# Reading an antibody interface on DUF6908

The target is a DUF6908 domain-containing protein from Alistipes, and the sequence here may be just one domain of it. The binding site lies mainly on strands and nearby loops, where charged and aromatic side chains mix.

Target sequence: MKKASEILRGLLALQTTKVDRSDGTYMPVHIEIIEKTDKYDHISLAHYGQQNGDAMRDPEMIIALHKESQQFIPYYYRNDYMGMEQYSVRWTNEGILLNRRLQADHTTFANRWLRNIATQQHLL

Starting antibody Fv: VH: EVQLQQSGVELVRAGSSVKMSCKASGYTFTRGDINWVKQRPGQGLEWIGYNYIRYDLVTYNEKFKGKTTLTVDKSSNTAYMQLRSLTSEDSAVYFCAREYRVGGRGGMDYWGQGTTLTVSS VL: DIQMTQIPSSLSASLGDRVSISCRASQDISNQLNWYQQKPDGTIKLLIYFASSLQSGVPSRFSGSGSGTDYSLTISNLEQEDIATYFCQQYLMYPYTFGGGTKLEIK

Predicted starting complex, target first:
């Protein structure tokens, strides 16, 4: 079974912003590097649903990938159906701030979500 | 430097529509979101919604969903807000503001100068 | 919707003073709170994000604190340029909501 970070790197290696390998059975995966810093690539990962013709994030996460170690840090979660967004890690001028419990929840969710994506999109 | 340049003062008749603009520069437009905020004279701030630029999505405050339409033109780095069925209650200053979420931020870090709308009978 | 209650609605102080503005949310917002400054000419800028993080280019005499439902903005060593209206804003749930504002004047 692939690790979530390996799945994320595999998605990035496809060099496309939309991955759809499921014959319409599953939602396409949207992925993009949205910012590069000295230490991190910041990646947006999203599924989109529909409500009355409007696309709905279900969900979006932003994940920091540490360039040197390749460890991944999910830190943003957004769900348009719930009308909420969450931030578990902050990079500030004074350093990195962390909500430990929420960050652990984001990591747990991201691990499951990426493993489901790998199955659904045939990313063996 | 990040800049948001808004269209000029609008004087319009009640019952009509108006479309105002917010032109962004100094950053990659698709990597920030554009919020819209209403301020009536002498009053506080009220969030209307935002454009999620990268995928052409909109999130509305339900209060404004029947009143407003938020759109973008990526080729000109411009966000638009259309207000319809104007009444005197729509007379206000309307701001656009960027929200750039990288690094776990949140918050409208750069604001346009505002567009003043006056609705006359 | 999350209501944001901001006190006081207006404040008069002297140059060099230390003042605090209070902002209370109707529910726990997990430090997802911003502070904005609106100058008399109408221009708005972000001062503080995530309750306590100082935006780049903002003087260090501004600071934010609080958690849960109760938050504050503190301005130490007031300067003439600090004449403005100050707003808090939560960003945990849509719609984003603002406090009613605090108008600061220098006597």
């Amino acid at each position: 079974m692939k690790k979530a970070s390996e799945i994320l790197r595999g998605l990035l290696a496809l060099q496309t912003t939309k991955v759809d390998r499921s014959d319409g059975t599953y939602m396409p995966v949207h992925i993009e590097i949205i910012e590069k810093t000295d230490k991190y690539d910041h990646i947006s990962l999203a599924h989109y649903g529909q409500q009355n013709g409007d696309a709905m994030r279900d969900p979006e996460m932003i994940i920091a990938l540490h360039k040197e170690s390749q460890q991944f840090i999910p830190y943003y979660y957004r769900n348009d159906y719930m009308g909420m967004e969450q931030y578990s890690v902050r990079w500030t001028n004074e350093g990195i701030l962390l909500n430990r419990r929420l960050q652990a929840d984001h990591t747990t969710f991201a691990n499951r979500w990426l493993r489901n994506i790998a199955t659904q999109q045939h990313l063996l | 430097e990040v800049q948001l340049q808004q269209s000029g003062v609008e004087l319009v008749r009640a019952g009509s529509s108006v479309k105002m603009s917010c032109k962004a520069s100094g950053y990659t437009f698709t990597r920030g979101d554009i919020n819209w905020v209403k301020q009536r004279p002498g009053q506080g701030l009220e969030w209307i919604g935002y454009n999620y630029i990268r995928y052409d999505l909109v999130t509305y405050n339900e209060k404004f969903k029947g009143k407003t339409t938020l759109t973008v033109d990526k080729s000109s780095n411009t966000a638009y807000m259309q207000l319809r069925s104007l009444t005197s209650e729509d007379s206000a200053v309307y701001f656009c503001a960027r929200e750039y979420r990288v690094g776990g931020r949140g918050g409208m870090d750069y604001w346009g100068q505002g567009t003043t709308l006056t609705v006359s009978s | 919707d999350i209501q944001m209650t901001q006190i006081p609605s207006s404040l008069s102080a002297s140059l060099g003073d230390r003042v605090s503005i209070s902002c209370r949310a109707s529910q726990d917002i997990s430090n997802q709170l911003n502070w904005y400054q609106q100058k008399p000419d109408g221009t708005i800028k972000l001062l503080i994000y995530f309750a306590s993080s100082l935006q780049s280019g903002v003087p260090s005499r501004f600071s934010g604190s609080g958690s849960g439902t109760d938050y504050s903005l503190t301005i130490s060593n007031l300067e003439q340029e600090d004449i403005a209206t100050y707003f808090c804003q939560q960003y945990l749930m849509y719609p984003y909501t603002f406090g009613g504002g605090t108008k600061l004047e220098i006597k």

Antibody residues carry a VH or VL prefix and are numbered sequentially along each chain; unprefixed residues belong to the target. Structures and outcomes alike are computed, not measured, with each change judged by how a model rates the predicted interface. Every variant is built on, and compared with, the best so far: the working design.

## Around E85, R57 and R90

What happens if VH E99R reverses a charge in CDR-H3? The original glutamate sits near the target's E85, which is also negative. The variant is predicted to bind far worse, and the model cannot place it with confidence. Relieving repulsion looks attractive, but VH R101 already pairs with E85, and another arginine may crowd the area or disturb the loop.

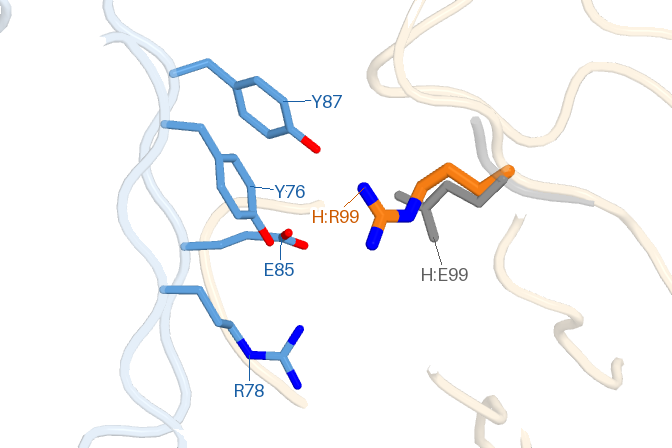
VH E99R laid onto the earlier pose near Y76, R78, E85 and Y87, with the old side chain gray, the new one orange and target residues blue. In every panel, a dashed line is a polar contact in that particular model; the description keeps to bonds found in a majority of the models.

How does a larger ring fare in VH Y50W? This CDR-H2 tyrosine hydrogen-bonds to R57 and R78. The change is expected to hurt. No reliable pose emerges, though losing the hydroxyl that can accept bonds from arginines is a plausible cause.

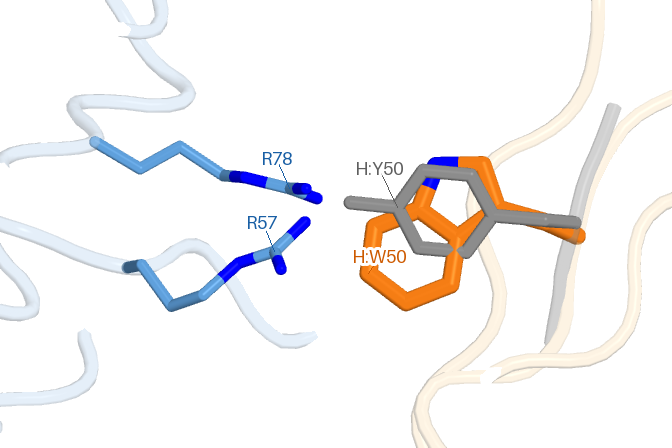
VH Y50W beside the target's R57 and R78.

Can leucine stand in for phenylalanine in VL F50L? The CDR-L2 ring rests against R90. This variant ranks much lower, with its placement uncertain. An aromatic face probably suits arginine's flat, charged end better than a branched aliphatic group does.

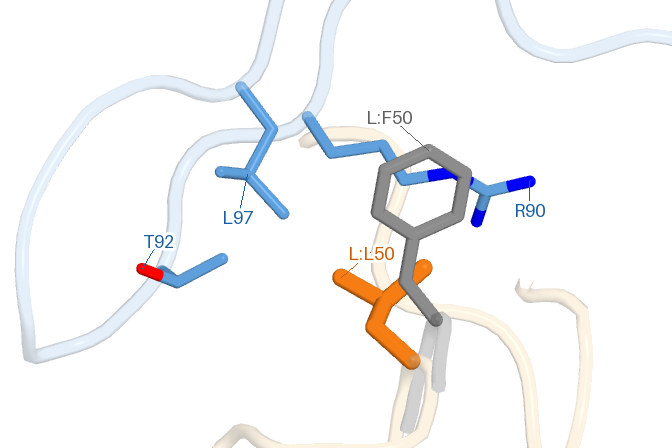
VL F50L with R90, T92 and L97.

## The rim near Q86 and Y48

Does VL S30N matter, given that this CDR-L1 serine makes no consistent target contact? The predicted effect is strongly positive, and the variant becomes the working design. Asparagine finds no steady partner here either, so the contacts leave the gain unexplained.

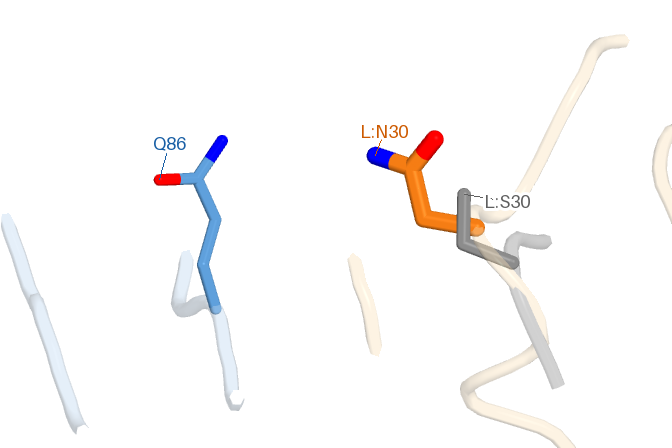
VL S30N near the target's Q86.

What about trading a ring for a charge with VH Y55K? The CDR-H2 tyrosine lies against Y48. The variant is predicted to bind better, so lysine is carried forward. It still leans on Y48, while VH Y100 gains packing against E35 and VH R31 loses a salt bridge to it. A positive charge may suit the neighborhood of acidic E32.

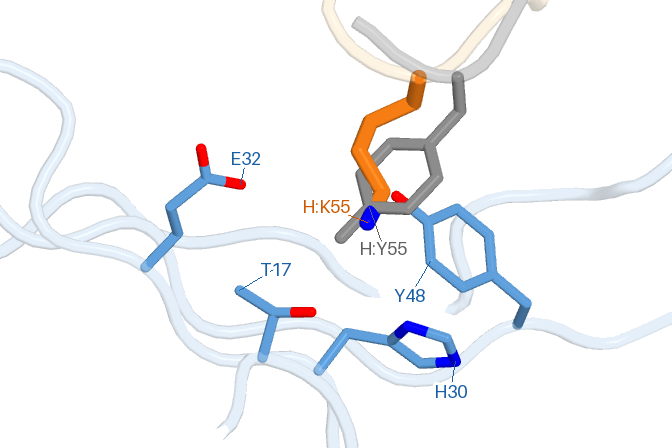
VH Y55K among T17, H30, E32 and Y48.

## CDR-H3 against the strands

What does a bulky side chain do in VH G103W? The glycine's backbone hydrogen-bonds to Y75 and W91. By the model, the variant is far less likely to bind. Tryptophan packs against T37 and W91 and keeps the W91 bond, but the Y75 bond disappears and contacts rearrange as far away as CDR-H2. The bulk seems to disturb a close backbone fit.

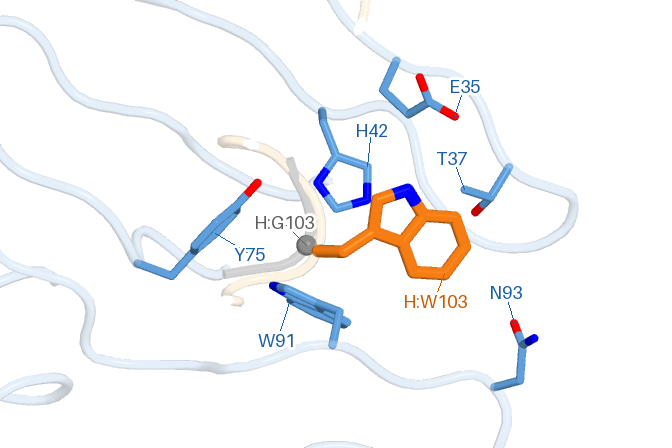
VH G103W with E35, T37, H42, Y75, W91 and N93.

Is a smaller ring enough in VH Y100H? The tyrosine both hydrogen-bonds to E35 and packs against it. The ranking is essentially unchanged, and tyrosine stays. Histidine keeps the bond without the packing, and VH R101 loses its bond to Y87. Reaching E35 with a donor may matter more than ring size.

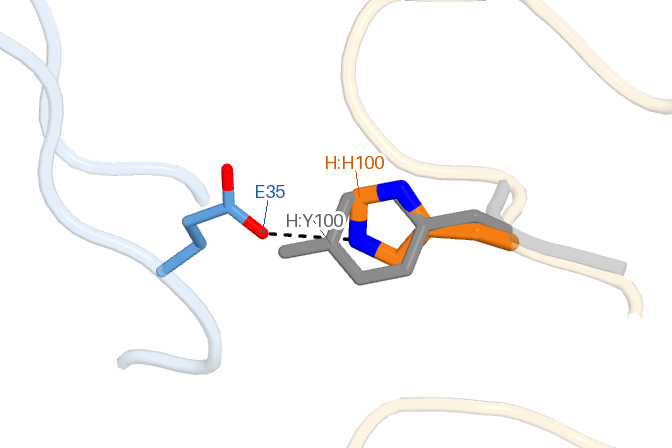
VH Y100H next to the target's E35.

How does the loop respond to VH G104S? This glycine only grazes Y75, Y87, V89 and R90. The predicted effect is strongly negative. Serine brushes W91 instead, and VH R54 loses its links to S44 and E60, suggesting that the antibody shifts to accommodate it.

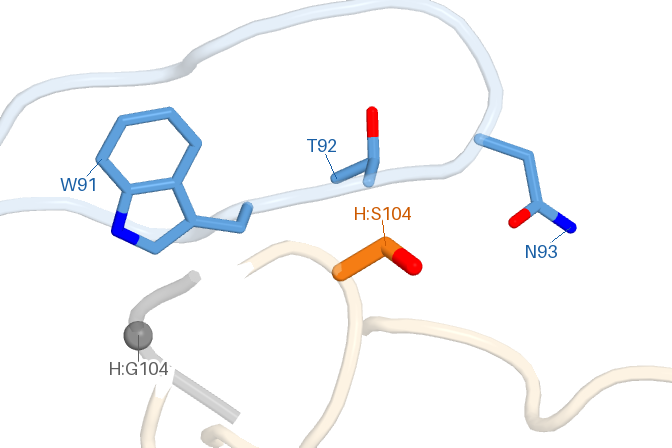
VH G104S near W91, T92 and N93, with the old binder laid onto the new pose.

Would the longer amide of VH G104N behave differently at that same lightly touching glycine? It too is predicted to bind far worse. Asparagine skims R90 and W91, with the same distant rearrangements as serine. The position may lack room, or need a backbone shape that favors glycine.

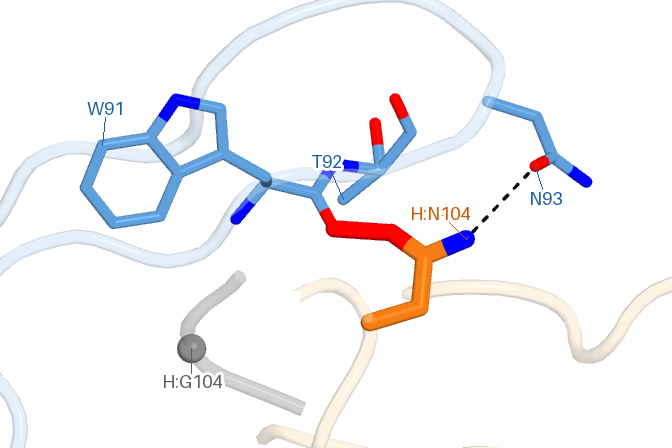
VH G104N near W91, T92 and N93, with the old binder laid onto the new pose.

## Across CDR-H2 and CDR-H3

Does VH Y50W play out differently now that VL N30 and VH K55 are present? The tyrosine still bonds to R57 and R78, and replacing it again ranks lower. This time there is a pose to inspect: tryptophan packs on R57 but makes neither hydrogen bond, supporting the idea that the hydroxyl matters.

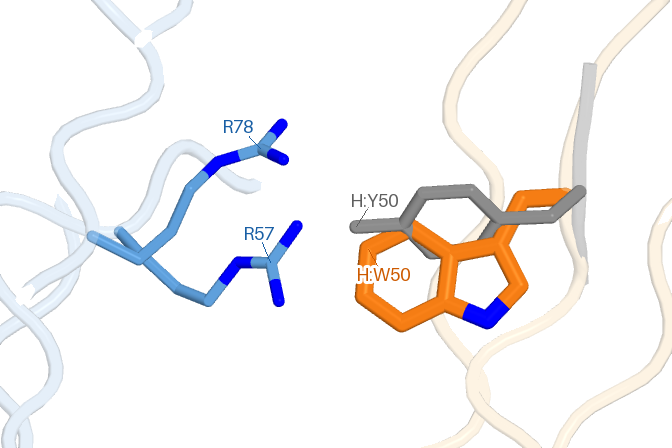
VH Y50W with the target's R57 and R78.

What if VH G104A adds just a methyl group where glycine skirts Y75, Y87, V89 and R90? Even this is expected to hurt badly. Alanine packs against Y75 and Y87, while VH Y100 loses its packing on E35. Since polar and nonpolar replacements fare alike, tight space or backbone geometry is a likelier explanation than polarity.

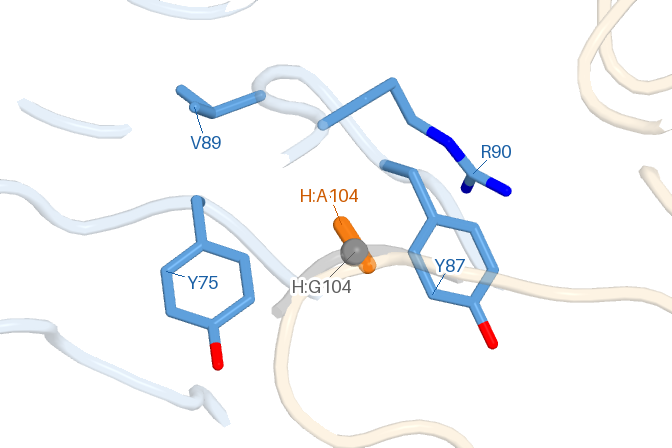
VH G104A among Y75, Y87, V89 and R90.

How does an aromatic ring compare in VH L57Y? The CDR-H2 leucine nestles against Y48 and A55. The variant is predicted to bind worse. Tyrosine reaches the same partners, but VH Y52 no longer packs on E60, nor VH Y100 on E35. The larger ring may nudge its neighbors out of place.

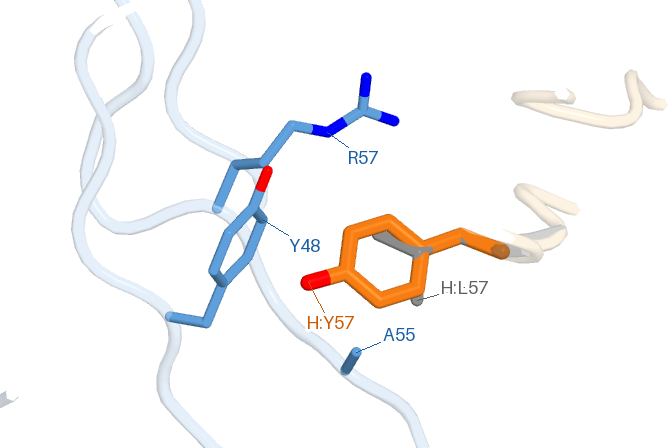
VH L57Y against Y48, A55 and R57.

Can VH G103L fit where glycine's backbone bonds to Y75 and W91? It ranks lower, though the drop is smaller than with tryptophan. Leucine preserves both bonds and adds packing on H42 and W91, yet VH Y100 and VL Y94 lose packing on E35 and E85, respectively. Both replacements at this position seem to buy local contact at the expense of the wider fit.

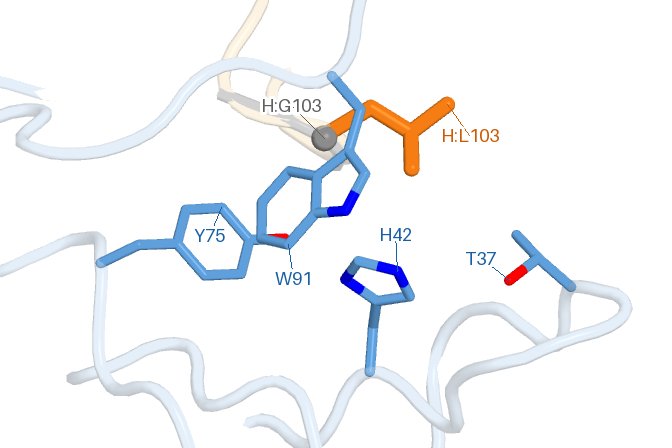
VH G103L with T37, H42, Y75 and W91.

## CDR-L3 along G83 to E85

What follows when VL Y94D swaps a ring for a short acid? The tyrosine hydrogen-bonds to R78 and E85, packs on both and on G83, and shares a backbone bond with G83. By the model, the variant is more likely to bind, and it becomes the working design. Aspartate keeps the G83 contacts and forms a salt bridge with R78. That charge pairing plausibly outweighs the lost ring contacts and the loss of VH Y50's bond to R78, though contacts also shift around I34, E35 and S44.

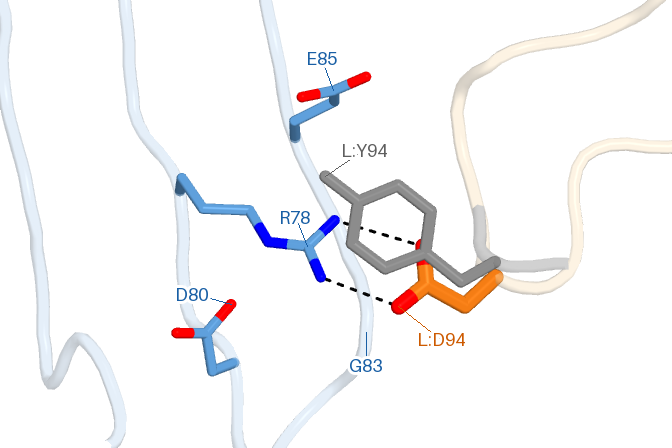
VL Y94D with R78, D80, G83 and E85.

Does side-chain size count in VL L92Y? The leucine meets E85 through a backbone-to-backbone hydrogen bond. The predicted effect is neutral, so leucine remains. Tyrosine retains that bond and adds packing on M84; elsewhere, VL N30 gains a bond to Y87's backbone and VH Y100 loses its bond to E35. The backbone probably does the main work here.

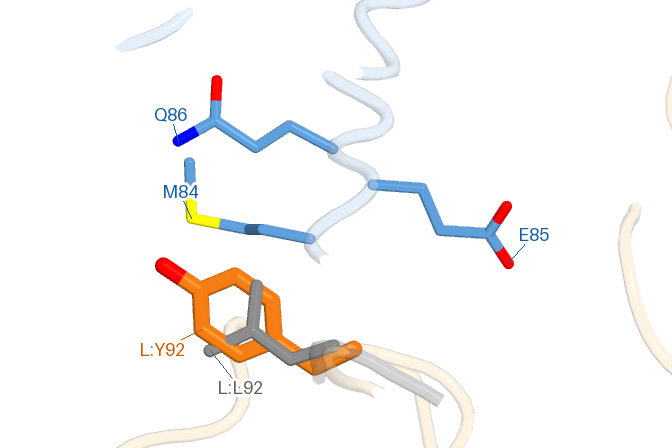
VL L92Y beside M84, E85 and Q86.

## What this target wants

The best design combines VL S30N, VH Y55K and VL Y94D. It ranks far above the start, with a confidently predicted interface.

Final sequence: VH: EVQLQQSGVELVRAGSSVKMSCKASGYTFTRGDINWVKQRPGQGLEWIGYNYIRKDLVTYNEKFKGKTTLTVDKSSNTAYMQLRSLTSEDSAVYFCAREYRVGGRGGMDYWGQGTTLTVSS VL: DIQMTQIPSSLSASLGDRVSISCRASQDINNQLNWYQQKPDGTIKLLIYFASSLQSGVPSRFSGSGSGTDYSLTISNLEQEDIATYFCQQYLMDPYTFGGGTKLEIK

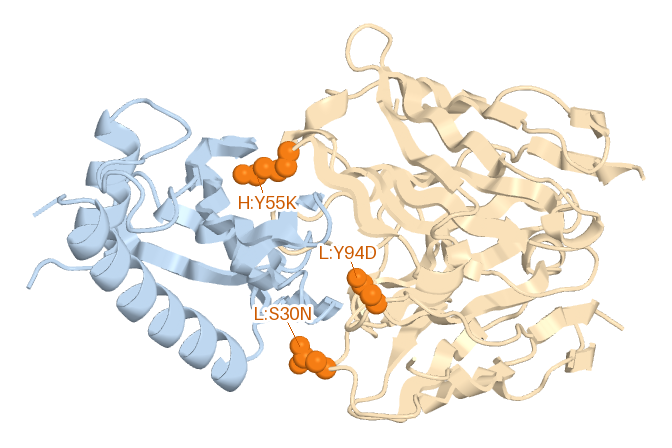
The whole final complex, with the target pale blue, the binder pale orange and side chains that differ from the start as orange spheres.

The predictions favor well-placed charge partners: aspartate at VL 94 for R78, and lysine at VH 55, which in the final model joins VH R54 in pairing with E32. They also favor asparagine at VL 30, which there hydrogen-bonds to N99, although that bond is not evident when the change first appears. VH R101 and VL Y96 engage E85, and VH V102 packs on I34, E35 and H42, but these positions are untested.

The model prefers tyrosine at VH 50 for hydrogen bonding to R57, phenylalanine at VL 50 against R90, and leucine at VH 57 beside A55. VH 100 accepts tyrosine or histidine facing E35, and VL 92 accepts leucine or tyrosine, with its backbone bonded to E85.

The predictions argue against arginine at VH 99, extra bulk at VH 50 or VH 57, and replacing either VH G103 or VH G104. Those glycines appear to let CDR-H3 lie close to the strands, a fit that added packing does not make up for.